The target is the small ribosomal subunit protein uS17 from Gammaproteobacteria, with the sequence: MSNVENVENKSGTLMGKVVSDNRQQTLKVKVSWSRRHERYGKVIKKDTTFHVHDPESVGKVGDLVEIKQVRPISKTKTWQLVQVIEKAE

The starting design is a helical minibinder of 93 residues: SEENRELLEEFLRRFGDVMKEAIRPEEWEEVRREIYQVMREAAPEESPIRIAIRVMRIARRYMRNVSPEVKRKLREILSEFVEEINARELERQ

Predicted starting complex, target first:
């Protein structure tokens, strides 16, 4: 759980679920978003999977995590883990 | 931020509807009291996601004896709330 009010959740972070932790220091995180338009009558849902740097290897499959965009760490890792919001189970 | 507050209120309503039906009345009264305290203690700028997680932690203390279906529904409610918050955040970018 968060114990610091100055965590980067206010700096343009996204929330997602870890779908892979097969390699040390790298997570795949699925970020989903949806919009509901009452007048339109349709819910638009999308998701995107990001490669997320996790240098302390704290994320596990199923965790709800907060991620932020950073300067590229590698060609495929421009996101970094901020914190685990909710552990699986 | 004001829209995120509306989303949080809807999350709490849906959460409450599920919990009220799932646990004993005396347990529900305790959950209500704890949620009220969370809302009174929350800073005006506190993230709605963090508030929702605190609420889910309250529920977890009462979940050992509830069906997997109830647990699944609560997780779905949280997931939908997170999806709506993500949508608002992406619009700001």
């Amino acid at each position: 759980m968060s114990n610091v009010e100055n965590v980067e959740n206010k700096s343009g972070t996204l929330m997602g679920k870890v779908v892979s932790d097969n390699r040390q220091q790298t997570l795949k995180v699925k970020v989903s978003w949806s919009r509901r338009h009452e007048r339109y009558g349709k819910v638009i849902k999308k998701d995107t999977t990001f490669h997320v740097h996790d240098p302390e290897s704290v994320g596990k499959v199923g965790d709800l995590v907060e991620i932020k965009q950073v300067r590229p760490i590698s060609k495929t890792k421009t996101w970094q883990l901020v914190q685990v919001i909710e552990k699986a189970e | 931020s004001e829209e995120n507050r509306e989303l949080l209120e809807e999350f709490l309503r849906r959460f409450g509807d599920v919990m009220k039906e799932a646990i004993r009345p005396e347990e529900w009264e305790e959950v209500r009291r704890e949620i009220y305290q969370v809302m009174r203690e929350a800073a005006p700028e506190e993230s709605p996601i963090r508030i929702a997680i605190r609420v889910m932690r309250i529920a977890r203390r009462y979940m050992r004896n509830v069906s997997p279906e109830v647990k699944r529904k609560l997780r779905e409610i949280l997931s939908e709330f997170v999806e709506e918050i993500n949508a608002r955040e992406l619009e700001r970018q």

The site lies mainly on the target's strands. The binder's fourth helix runs across target Leu14, Met15 and the stretch from Ser32 to Arg35, while its third helix reaches target Met15, Ile85 and Glu86. Nothing here has been measured in an assay: all structures and effects on binding are model predictions. Each step mutates the best design so far, called the baseline.

The first step is I35V, in the binder's second helix, where Ile35 makes no lasting contact with the target. When it is applied, binding is predicted to go up. Val35 is equally remote, but the binder settles differently on the target, so the smaller side chain may act indirectly through packing among the helices. The mutation is kept.

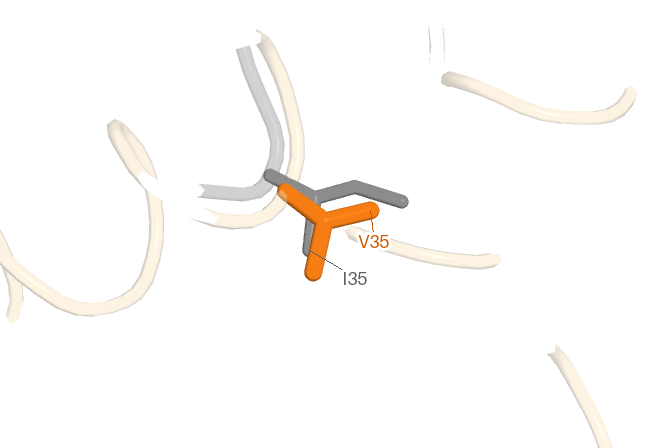
The I35V site, with no target residue near enough to draw; close-ups show old side chains in gray, new ones in orange and target residues in blue. Throughout, dashed lines are the polar contacts of just the one model drawn; the text counts only contacts that most of the models share.

E45R reverses the charge of a binder loop residue that only grazes target Glu8. With E45R, predicted binding improves. Arg45 finds no stable partner, and binder Arg88 comes near the like charge of target Arg35, so the contacts do not explain the gain. E45R joins the baseline.

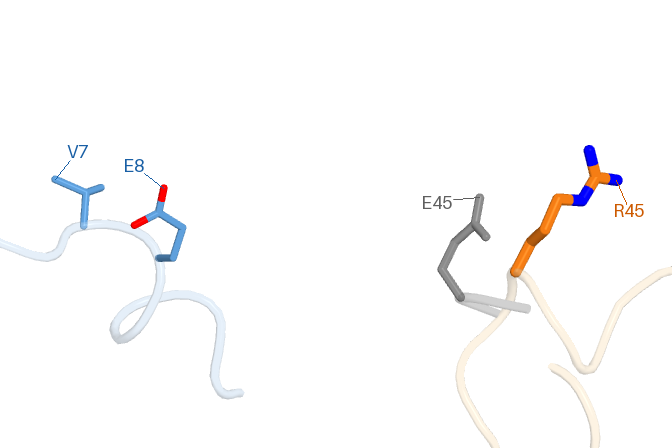
E45R beside target Val7 and Glu8.

The next step combines R60K, E83D and E91Q. Binder Arg60 forms salt bridges with target Glu86 and Glu89, and binder Glu91 pairs with target Arg35. Binder Glu83 lies against target Ser32 and Trp33, hydrogen-bonds to Ser34 and pairs with Lys45. Predicted binding is worse than the baseline's, and the mutations are dropped. Lys60 retains only target Glu86, Gln91 scarcely reaches target Arg35, and Asp83 keeps its salt bridge but moves its hydrogen bond to target Ser32. Shorter reach or lost charge could be responsible.

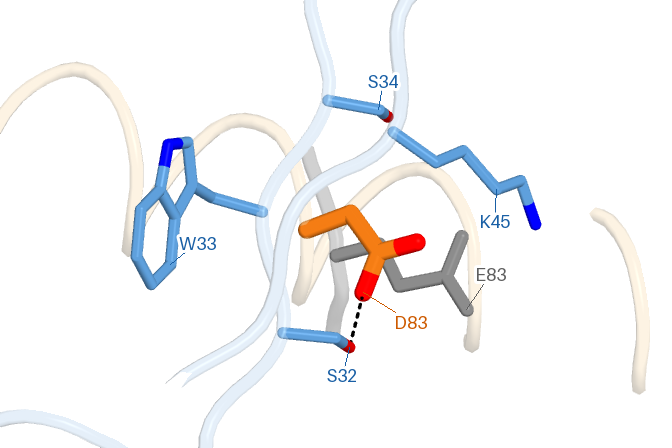
E83D among target Ser32, Trp33, Ser34 and Lys45.

N86A removes an amide from the fourth helix. Binder Asn86 rests on target Leu14 and Trp33 and hydrogen-bonds to the backbone of target Met15 and Ser32. Taken alone, the variant is expected to bind less tightly than the baseline. Ala86 only brushes these surroundings, the binder shifts, and its Ile49 leaves target Met15 and Ile85. The amide probably fixes the helix in place by satisfying exposed backbone groups, which a methyl group cannot do. Asn86 stays.

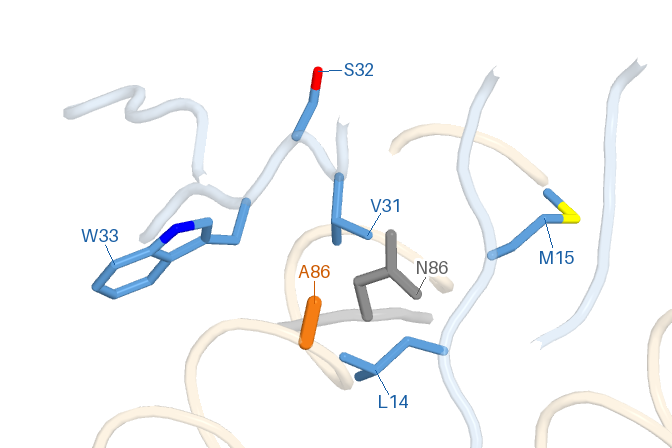
N86A with target Leu14, Met15, Val31, Ser32 and Trp33.

E91K places a positive charge where binder Glu91 lies against target Arg35 in a salt bridge. If it is applied, binding is predicted to stay flat. Lys91 now sits near the like charge of target Arg35, while binder Arg88 no longer does. One repulsion may replace another, and the salt bridge itself seems to be worth little. The baseline is unchanged.

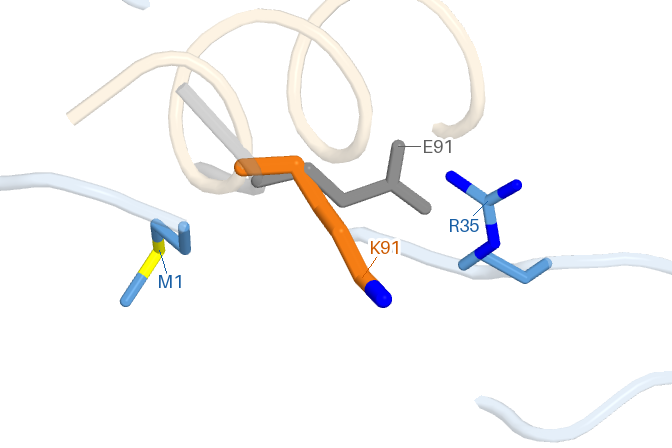
E91K with target Met1 and Arg35.

I85V shortens binder Ile85, which rests on target Met15 from the fourth helix. With I85V, modelled binding weakens. Val85 no longer holds that contact and binder Glu89 loses target Leu14, although binder Asn86 now touches Met15. The missing methyl group probably leaves this hydrophobic patch less well covered, and isoleucine is retained.

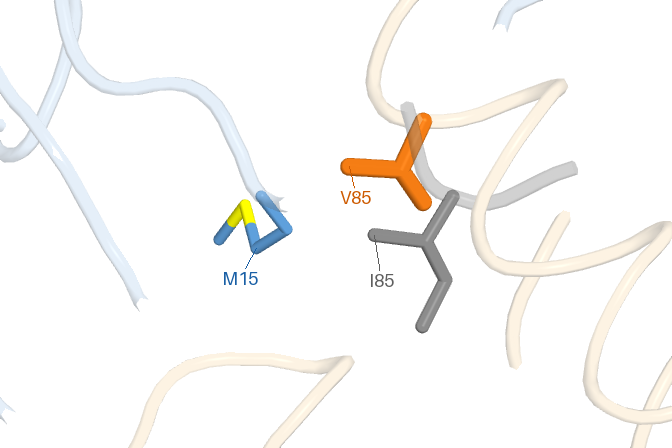
I85V next to target Met15.

I49M, E84T and A87I are then made together. Binder Ile49 contacts target Met15 and Ile85, binder Glu84 skims target Ser34, and binder Ala87 lightly touches target Trp33, Ser34 and Arg35. Predicted binding is far worse than the baseline's, and the set is discarded. The model finds no reliable placement for the binder, so there are no new contacts to read. Isoleucine may crowd position 87, and two additional β-branched residues may destabilize the fourth helix, but neither idea is tested separately.

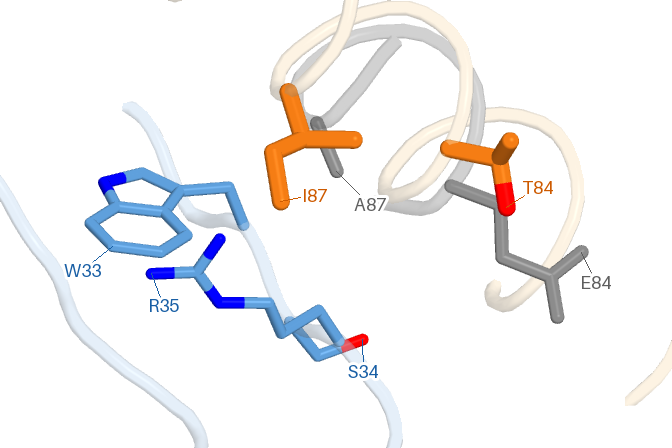
A87I and E84T with target Trp33, Ser34 and Arg35.

The following step brings R57L, E84K and E89F. Binder Arg57 pairs with target Glu86, binder Glu84 skims target Ser34, and binder Glu89 lies on target Gly12 and Leu14. This variant is expected to bind less tightly than the baseline and is set aside. Phe89 reaches target Leu14, Gln69 and Trp79, Lys84 remains peripheral, and Leu57 has no lasting partner. The binder also moves, separating its Ile85 from target Met15. The new aromatic packing apparently fails to repay these losses.

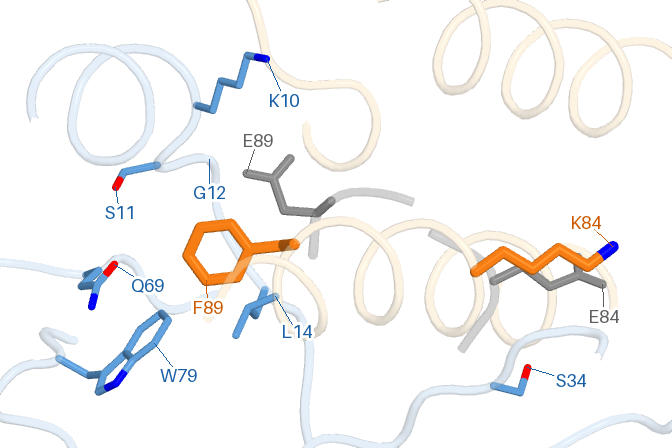
E89F and E84K with target residues including Gly12, Leu14, Ser34, Gln69 and Trp79.

M56Y, E83M and A87G come next. Binder Met56 has no regular target contact, binder Glu83 engages target Ser32 to Ser34 and Lys45, and binder Ala87 lightly touches target Trp33 to Arg35. If all three are applied, binding is predicted to go up, and they enter the baseline. Met83 gives up the salt bridge but packs along target Ser32, Trp33, Ser34 and Lys45, with a main-chain hydrogen bond to Ser34. Gly87 stays in light contact and Tyr56 remains free, while a shift pairs binder Arg50 with target Glu66. A long nonpolar side chain at 83 and extra room at 87 may seat the helix better, though the credit cannot be divided.

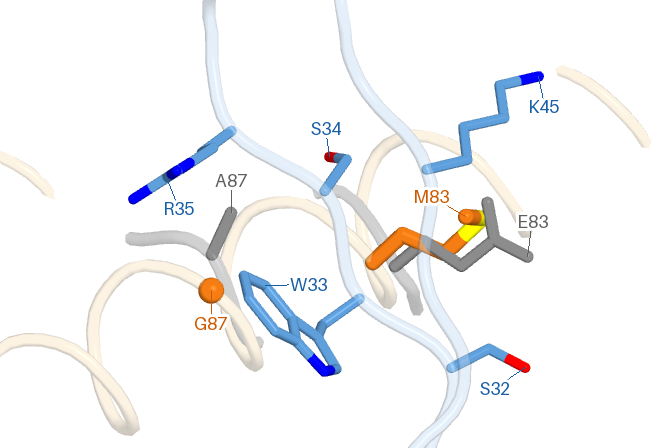
E83M and A87G with target Ser32, Trp33, Ser34, Arg35 and Lys45.

E9H changes a residue of the binder's first helix that has no persistent target contact. With E9H, predicted binding holds steady. His9 is also unengaged. The salt bridge from binder Arg50 to target Glu66 disappears, which suggests that it is not essential. The mutation is not adopted.

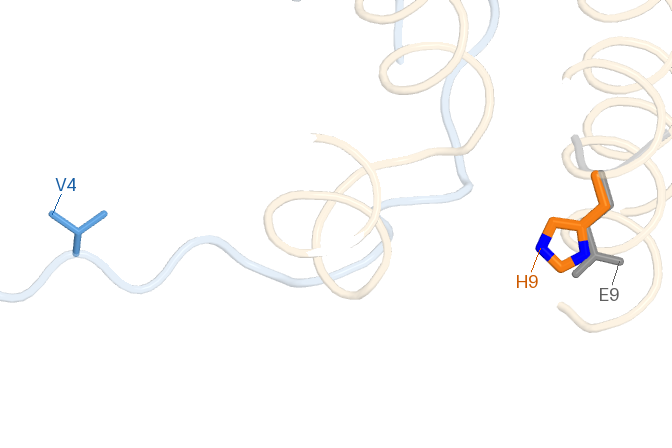
E9H with target Val4.

Another step joins A42G, I49V and R57L. Binder Ala42 is off the interface, binder Ile49 contacts target Met15, and binder Arg57 now hydrogen-bonds to the backbone of target Ile85. Predicted binding is worse than the baseline's, which therefore stands. Gly42 makes no contact, Val49 moves to target Thr13, and Leu57 only brushes target Gln83 and Ile85. In the shifted complex binder Tyr56 gains target Ile85 and Glu86, but binder Leu90 loses target Leu14. Leucine's inability to replace the arginine's hydrogen bond may contribute, as may glycine loosening the second helix.

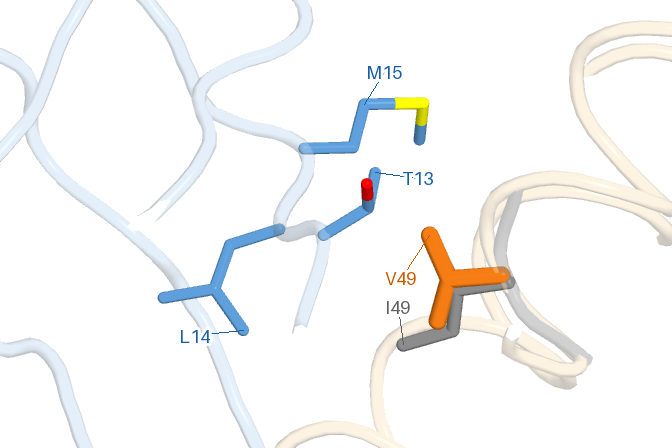
I49V with target Thr13, Leu14 and Met15, the old binder laid onto the new pose.

I49V is then combined with E46M and V82A. Binder Ile49 contacts target Met15, while binder Glu46, in a loop, and Val82, in the fourth helix, currently have no firm target contact. The variant is expected to bind more tightly than the baseline and replaces it. Met46 is unengaged and Val49 only grazes target Thr13 and Met15, but Ala82 settles onto Met15. As the binder shifts, its Ile53 meets target Glu66 and its Tyr56 hydrogen-bonds to target Glu86, while its Arg57 releases target Ile85. Smaller side chains around Met15 may permit a closer fit. Since I49V appears in both a gain and a loss, its companions evidently matter.

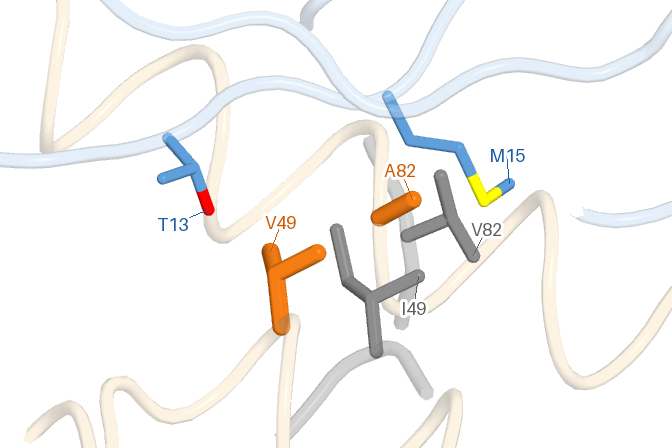
I49V and V82A with target Thr13 and Met15.

V49F, A82K and E89M alter the same region. Binder Val49 grazes target Thr13 and Met15, binder Ala82 rests on Met15, and binder Glu89 lies on target Gly12 and Leu14. If they are applied, binding is predicted to go down sharply, so none is kept. Phe49 spreads over target Thr13 to Met15, and Lys82 and Met89 preserve the earlier contacts. However, binder Arg50 and Ile53 lose their packing on target Glu66, and binder Tyr56 loses its hydrogen bond. Bulk near Met15 plausibly wedges the third helix away.

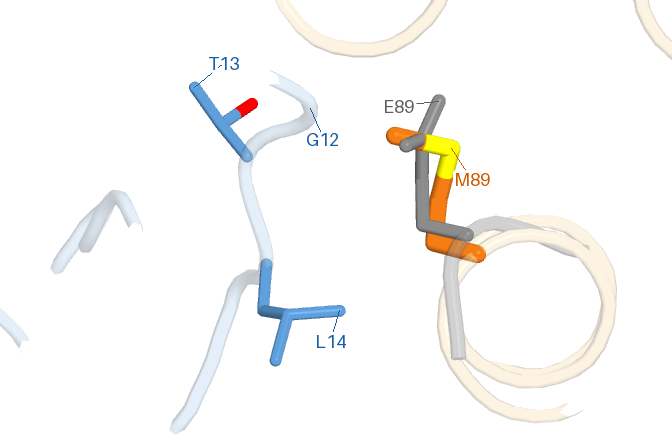
E89M with target Gly12, Thr13 and Leu14.

E2R reverses a charge near the binder's N-terminus, where Glu2 does not engage the target. With E2R, modelled binding holds steady. Arg2 is likewise free, and a new hydrogen bond from binder Ser47 to target Thr13 brings no evident benefit. Glu2 remains.

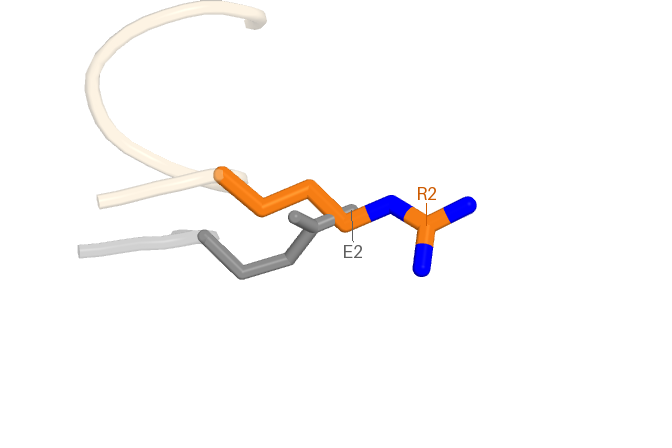
The E2R site, with no target residue near enough to draw.

I58V trims a residue of the binder's third helix that has no regular target contact. Predicted binding is on par with the baseline's. Val58 makes no contact either, so the lost methyl group seems immaterial to the interface. The baseline keeps Ile58.

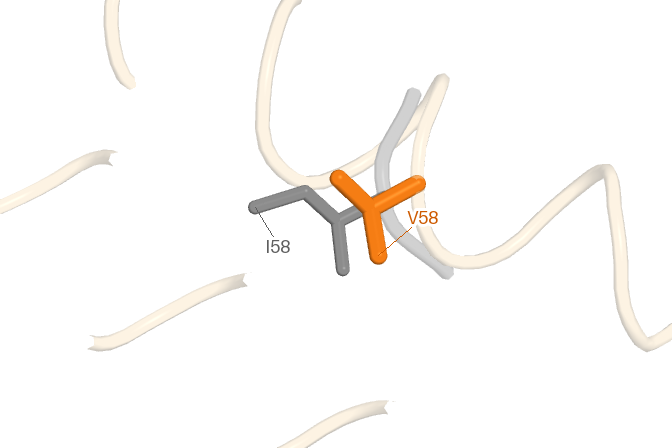
The I58V site, with no target residue in drawing range.

R60K, E84Q and L90I form the next step. Binder Arg60 now only brushes target Ile85 and Glu86, binder Glu84 skims target Ser34, and binder Leu90 rests on target Leu14 and Trp33. The variant is expected to bind about as tightly as the baseline and is not carried forward. Lys60 pairs with target Glu86, Gln84 stays marginal, and Ile90 covers the same hydrophobic pair as leucine. These conservative exchanges appear to preserve the chemistry that matters.

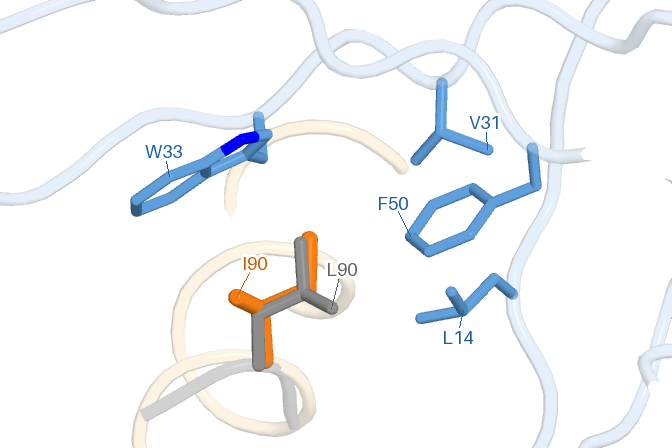
L90I with target Leu14, Val31, Trp33 and Phe50.

The best design overall carries I35V, E45R, E46M, I49V, M56Y, V82A, E83M and A87G. It has a confidently modelled interface and is predicted to bind far better than the starting design. Its sequence is: SEENRELLEEFLRRFGDVMKEAIRPEEWEEVRREVYQVMREAAPRMSPVRIAIRVYRIARRYMRNVSPEVKRKLREILSEFAMEINGRELERQ

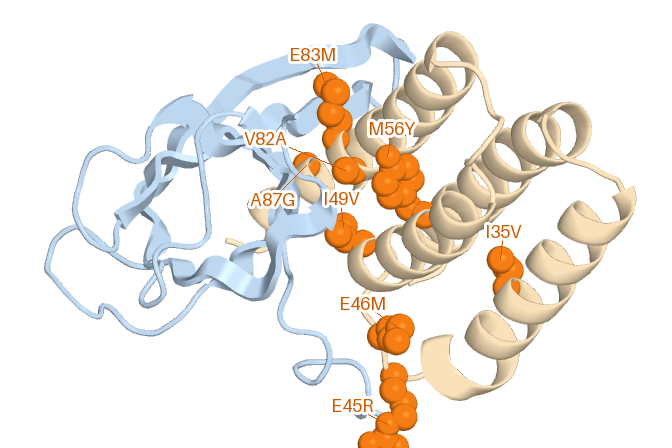
The final complex, with the target in pale blue, the binder in pale orange and side chains that differ from the start as orange spheres.

The predictions favor a fourth helix fitted closely to target Leu14, Met15 and Val31 to Ser34. The clearest evidence, from single mutations, supports binder Asn86, whose amide bonds to the target backbone, and isoleucine over valine at binder position 85. Combined mutations suggest a long nonpolar residue at binder position 83, leucine or isoleucine at 90 against target Leu14 and Trp33, and small residues at 49, 82 and 87. On the third helix, the favored design places Ile53 against target Glu66 and Ile85, with Tyr56 and Arg57 donating hydrogen bonds along target Gln83 to Glu86.

The predictions disfavor added bulk at binder positions 49, 82 and 87, leucine at 57 and large hydrophobic replacements for binder Glu89, although each is seen only alongside other mutations. Individual salt bridges to target Arg35, Lys45 and Glu66 appear dispensable. In these models, close fit and hydrogen bonds to the target backbone seem to matter more than added charge pairs or larger side chains.